# Mutating a nanobody against a Campylobacter mercury transporter

A glutamate sits on a helix of the Campylobacter mercury transporter, an acidic side chain in a patch otherwise rich in lysines. That patch was the site for a designed nanobody, which was mutated one residue at a time, with each mutant compared against the current lead. All binding verdicts here came from scoring predicted structures, so neither structures nor outcomes were measured.

Target sequence: MKKLFLSFLCLSSFVLADQTYYLNVKNMNCGGCARNIEKLSNTVATVISMNYDLQTKDVNLTIKDNDDIKKVLNIIEEKGYKVKLKD

Starting nanobody: QVQLVESGGGLVQAGGSLRLSCAASGATDDLLSVTWFRQAPGKEREFVAAVSLQLPYTTYLPSVKGRFTISRDNAKNTVYLQMSSLKPEDTAVYYCGGSELYFARREKRIDYWGQGTQVTVSS

In silico complex, binder last:
Amino acid sequence: MKKLFLSFLCLSSFVLADQTYYLNVKNMNCGGCARNIEKLSNTVATVISMNYDLQTKDVNLTIKDNDDIKKVLNIIEEKGYKVKLKD
Amino acid sequence: QVQLVESGGGLVQAGGSLRLSCAASGATDDLLSVTWFRQAPGKEREFVAAVSLQLPYTTYLPSVKGRFTISRDNAKNTVYLQMSSLKPEDTAVYYCGGSELYFARREKRIDYWGQGTQVTVSS
């Protein structure tokens, strides 16, 4: 009886985690591009954080658990950015 | 470089079916989508269907939706267009285009083109 309650609570807490996606954006050449990518992403998802490196073109994008990464990829591609999900 | 080769075209009666193939070879790591276009004589090239190679995403020209099905076999680097309930107005050269974008519906978004395969639908 008591073990079931503890297991239930642990599983509930784990389900609320946000999702981090690892992206590469080939034509992200300046900080302004990165800010524009974050702004565009926020129009279709709730962006929790975005970290980027202009040398590697890598982006670590964290969005709310239930938001759809495909909508984010679509909006930034429509604005001319060449994005790829990293493995 | 990526090379795309279409196959499976031919002559078919109205109401019939064909399956087109688009086989990709070469440096395919950055190939993220495949899109079928068609061009009838004297007309502009027209979008038909697209599939993302890594995401669960497909889209169709409204007039072919429900009749055509695009699919992929990533192990074979091949995309298929299953065409059914074919009509004379589906007669065209069918081209596959490859893109470095997940969502490429327009000609200008296509990075690599095949040479085309003829589909002829007789009445």

Residues are numbered sequentially along each chain, rather than by an antibody scheme. The glutamate was the target's E77, and the nanobody's CDR3 loop met it with L101, Y102 and F103. Nearby, the nanobody's D30, E100 and D111 formed salt bridges with target lysines K84, K26 and K82, respectively.

## E100K

E100K, in CDR3, was predicted to bind far more weakly than the starting design. The glutamate had paired with the target's K26, and the mutant could not be placed reliably. A positive charge facing a lysine probably turned attraction into repulsion.

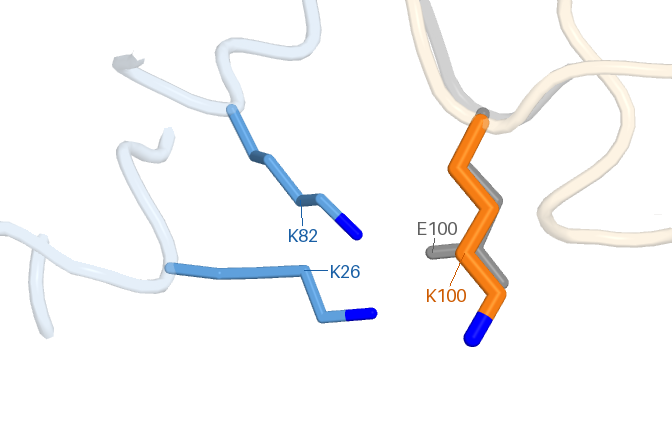
E100K laid onto the earlier pose, with the old side chain gray, the new one orange and target residues K26 and K82 blue. Dashes in these pictures mark polar contacts in a single prediction; a bond that most other predictions lack is treated as absent in the text.

## D30S

With D30S, in CDR1, the modelled interface deteriorated sharply. The aspartate had made a salt bridge to the target's K84, which a short, neutral serine cannot do, and no convincing binding mode emerged.

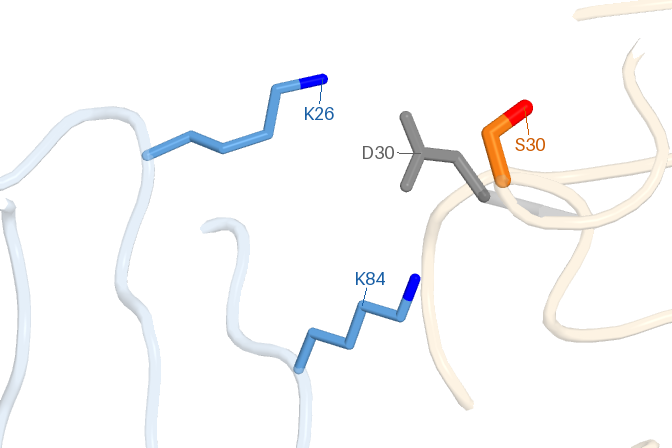
D30S laid onto the earlier pose, beside target residues K26 and K84.

## R109Y

The CDR3 mutant R109Y ranked far worse. The arginine had only grazed the target's E77, E78 and G80, yet tyrosine left the complex uncertain. Such light contacts did not explain the drop, though longer-range attraction to the glutamates may have mattered.

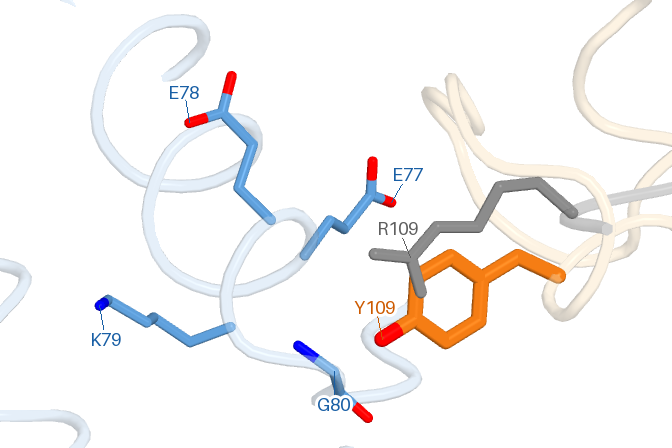
R109Y with target residues E77, E78, K79 and G80.

## Y102N

Y102N was predicted to strengthen binding, and the mutant became the current lead. The tyrosine had lain against the target's L73, E77 and K84 and hydrogen-bonded to the L85 backbone. Asparagine gave up that reach, but kept the backbone hydrogen bond to E77 and added one from its side chain.

Elsewhere, the nanobody's D30 gained a salt bridge to target K26, and its Q54 settled against target L85, bonding to the backbone there. The benefit may have come from this wider adjustment as well as from the amide itself.

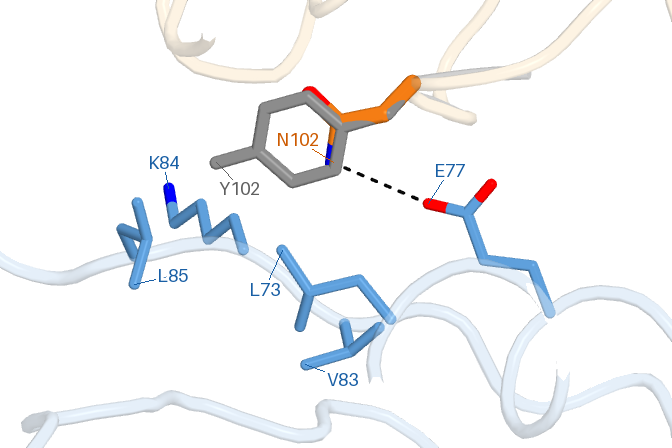
Y102N among target residues L73, E77, V83, K84 and L85.

## L101G

L101G ranked worse than the new lead. Leucine had rested on the target's E77 and K82, whereas glycine only brushed E77. The nanobody's R109 picked up bonds to target E77 and E78, but these apparently did not repay the lost packing.

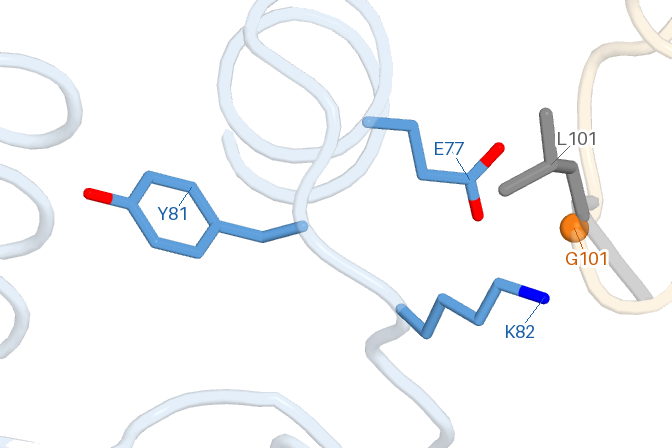
L101G with target residues E77, Y81 and K82.

## F103H

F103H was predicted to be severely damaging. The phenyl ring had nestled against K70, L73 and N74 on the target helix, and the histidine mutant had no dependable placement. A smaller, more polar ring probably suited the surface around that leucine poorly.

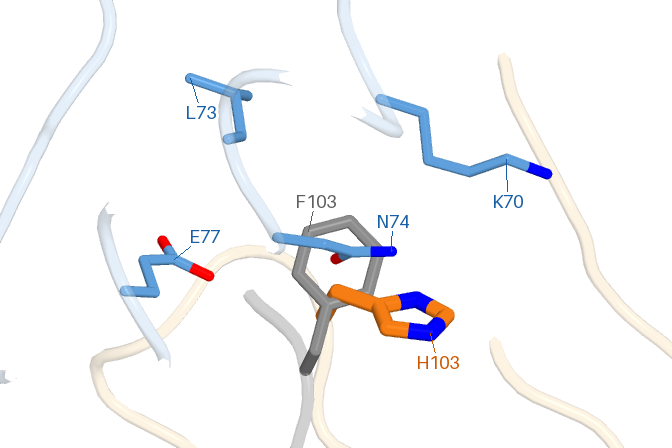
F103H beside target residues K70, L73, N74 and E77.

## D30G

The D30G mutant was predicted to bind more weakly. The salt bridges to the target's K26 and K84 disappeared, and glycine held no lasting contact. Its neighbour D29 gained a backbone hydrogen bond to target K84, seemingly too little to compensate.

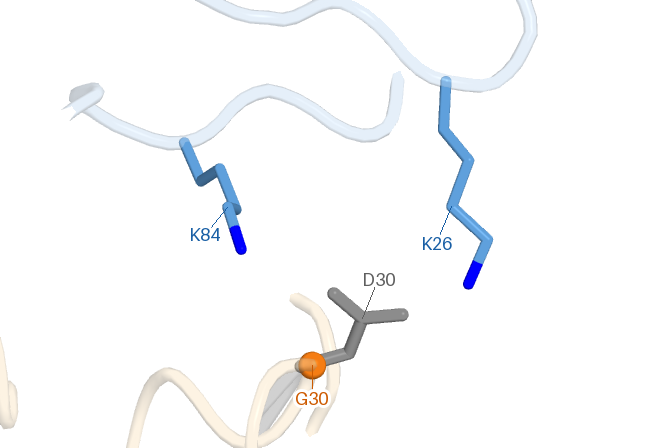
D30G near target residues K26 and K84.

## Q54I

In CDR2, Q54I ranked far worse. Glutamine had touched the target's L85 and hydrogen-bonded to its backbone, while the mutant gave no trustworthy complex. Isoleucine's side chain cannot form that bond, a plausible cause of the loss.

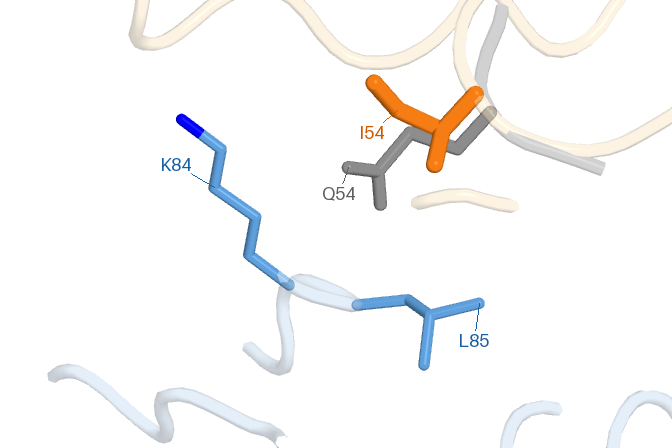
Q54I with target residues K84 and L85.

## Q54E

Q54E was predicted to weaken binding. Glutamate made only glancing contact with the target's K84 and L85, and the nanobody's D30 lost its bridge to K84, although D29 gained a backbone bond to that lysine. Glutamate has glutamine's shape but lacks its hydrogen-bond donor, suggesting that the donor mattered.

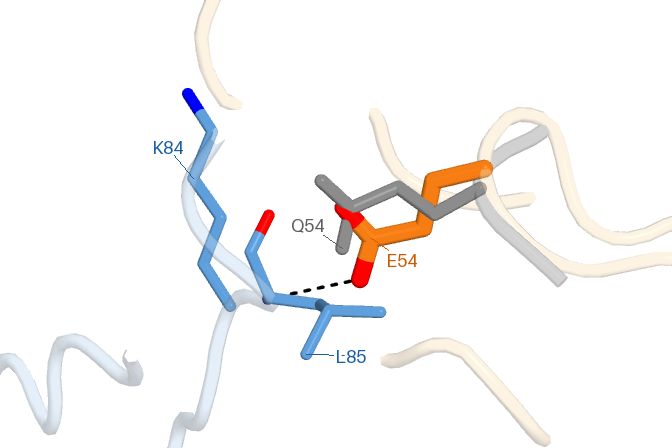
Q54E beside target residues K84 and L85.

## P56I

The modelled interface improved with P56I, which joined Y102N in the current lead. Proline had scarcely reached the target's K70, and isoleucine made no consistent contact, but the adjacent Y57 now leaned on that lysine. The effect was probably indirect, with the removal of proline letting CDR2 shift.

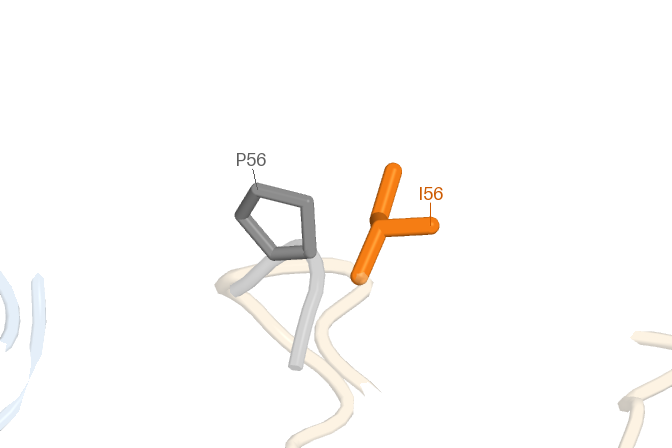
P56I, with no target residue close enough to be drawn.

## Y57I

Y57I ranked worse than this lead. Isoleucine still lay against the target's K70, so the contacts offered no clear explanation. A flat ring may simply have covered the lysine's long chain better.

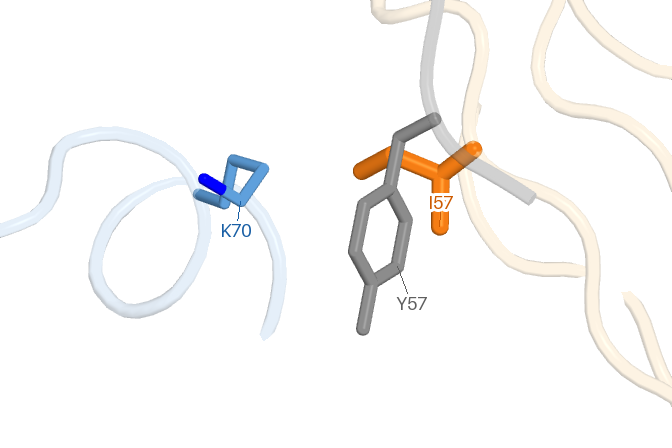
Y57I with target residue K70.

## N102Y

N102Y, restoring the original tyrosine, was predicted to bind much more weakly. By now the asparagine was packed against and bonded to the target's E77, and also hydrogen-bonded to the V83 backbone. The mutant found no reliable pose, although tyrosine had fitted in the starting design. Perhaps the altered CDR2 no longer accommodated it.

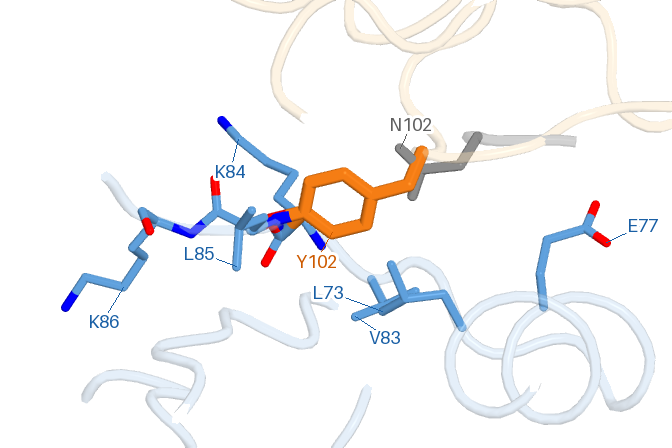
N102Y among target residues L73, E77 and V83 through K86.

## F103Y

F103Y made the modelled interface deteriorate greatly. Tyrosine kept the contacts with the target's L73, N74 and E77, but traded packing on K70 for a hydrogen bond to its backbone. The nanobody's Y57 also lost its hold on K70. The added hydroxyl thus seemed to cost more in packing than its bond returned.

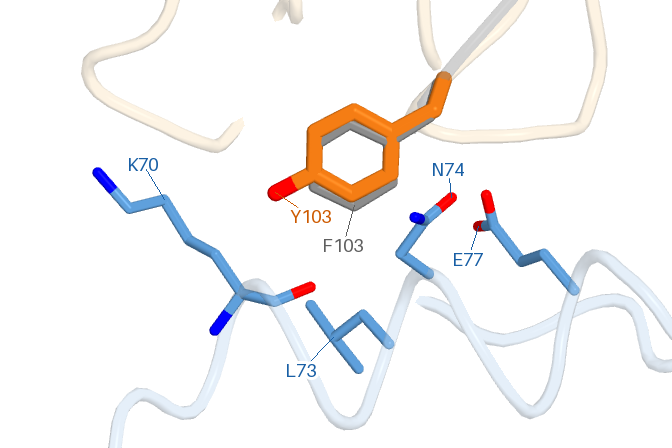
F103Y with target residues K70, L73, N74 and E77.

## N102R

The N102R mutant ranked far worse. Asparagine's bonds to the target's E77 and V83 gave way to an unsettled complex. Arginine can pair with glutamate, but it was probably too long for this spot, and the nearby target lysines may have repelled it.

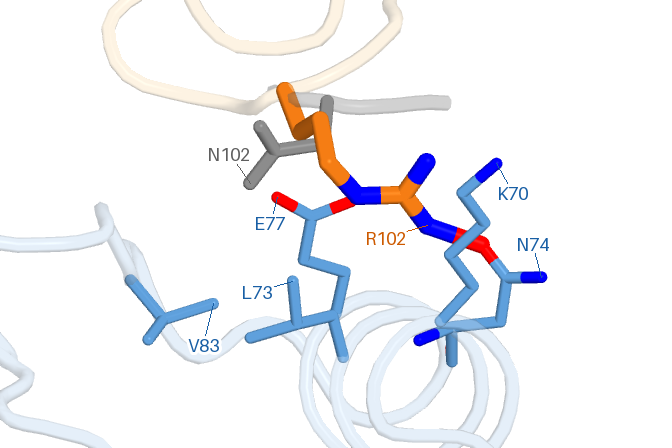
N102R among target residues K70, L73, N74, E77 and V83.

## D30Q

D30Q was predicted to be highly damaging. Neutral glutamine lost the bridges to the target's K26 and K84 and made no stable contact in their place. A new salt bridge from the nanobody's R109 to target E78 did not rescue it.

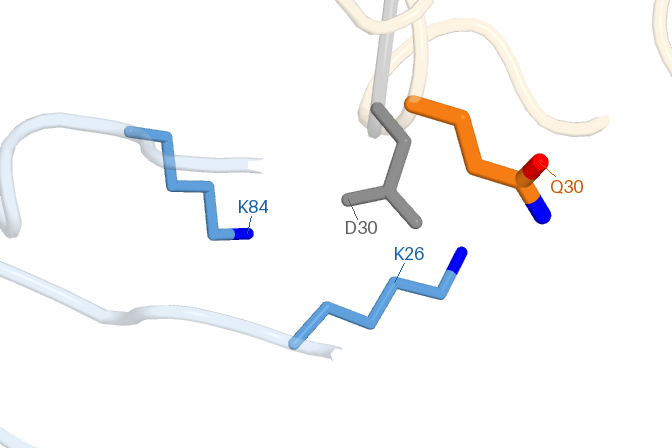
D30Q near target residues K26 and K84.

## D30W

D30W was predicted to bind far more tightly and was carried into the current lead. In place of the salt bridges, tryptophan spread across the target's N24, K26, K82, V83 and K84, while the nanobody's D29 gained a backbone hydrogen bond to K84.

Lysine carries its charge at the end of a hydrocarbon chain, so a cluster of lysines can offer a broad surface to an aromatic ring. That may be why tryptophan could do without the charge when serine, glycine and glutamine could not.

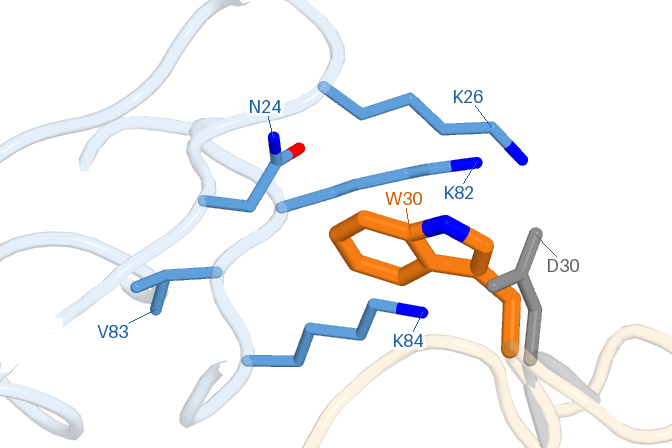
D30W with target residues N24, K26, K82, V83 and K84.

## N102H

N102H was predicted to be tolerated, ranking about level, and the lead kept its asparagine. Histidine preserved the backbone bond to the target's E77 and the bond to the V83 backbone. It lost the side-chain bond to E77 but added packing against L73 and V83, apparently an even trade.

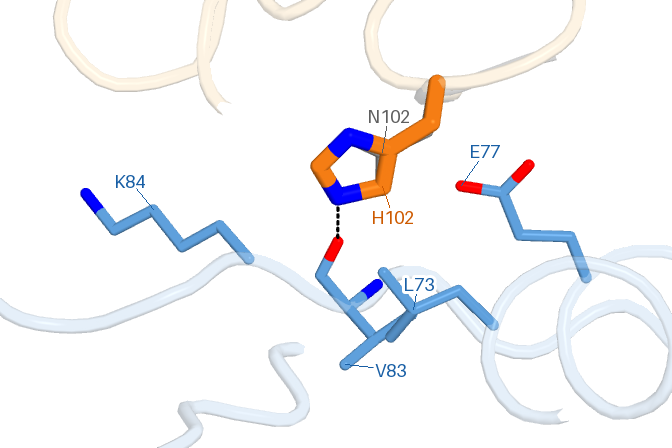
N102H among target residues L73, E77, V83 and K84.

## Y57R

Y57R was predicted to weaken binding. Arginine barely reached the target's K70, where tyrosine had rested, and the nanobody's N102 lost its packing on target E77. Like charges probably kept the arginine and lysine apart.

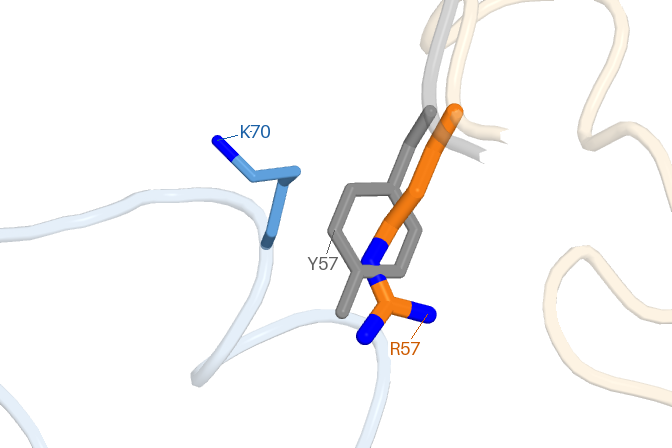
Y57R beside target residue K70.

## Y102N, P56I and D30W together

The best design carried these three mutations. It ranked far better than the start, and its interface was predicted with confidence.

Final nanobody: QVQLVESGGGLVQAGGSLRLSCAASGATDWLLSVTWFRQAPGKEREFVAAVSLQLIYTTYLPSVKGRFTISRDNAKNTVYLQMSSLKPEDTAVYYCGGSELNFARREKRIDYWGQGTQVTVSS

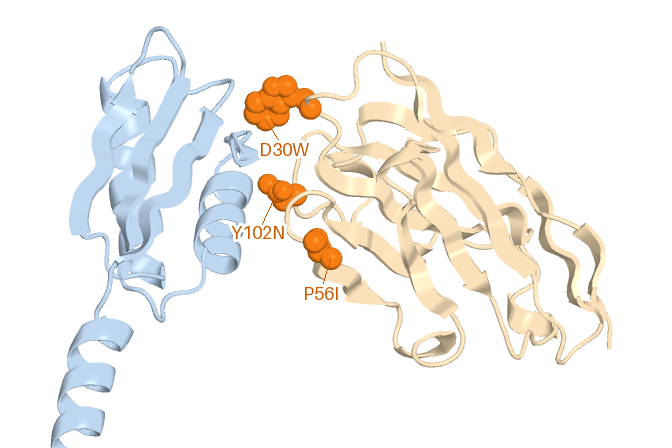
The final complex, with the target pale blue, the nanobody pale orange and the side chains that differ from the start as orange spheres.

## What this target wants from a binder

Along the target helix, the predictions favored leucine at nanobody position 101, asparagine or histidine at 102 to link target E77 with the V83 backbone, and phenylalanine at 103. They disfavored stripping the side chain from 101, placing tyrosine or arginine at 102, and making the ring at 103 more polar.

Facing the target's K26, K82 and K84, the models preferred glutamate to lysine at nanobody position 100. At 30 they favored tryptophan, with aspartate second, over neutral residues that supplied neither broad packing nor a salt bridge.

In CDR2, they favored glutamine at 54 for the target's L85 backbone, isoleucine over proline at 56, and tyrosine at 57 against target K70. New positive charges ranked worse wherever they were tried on this lysine-rich site, although the nanobody's existing R109, near the target's glutamates, was predicted to be worth keeping.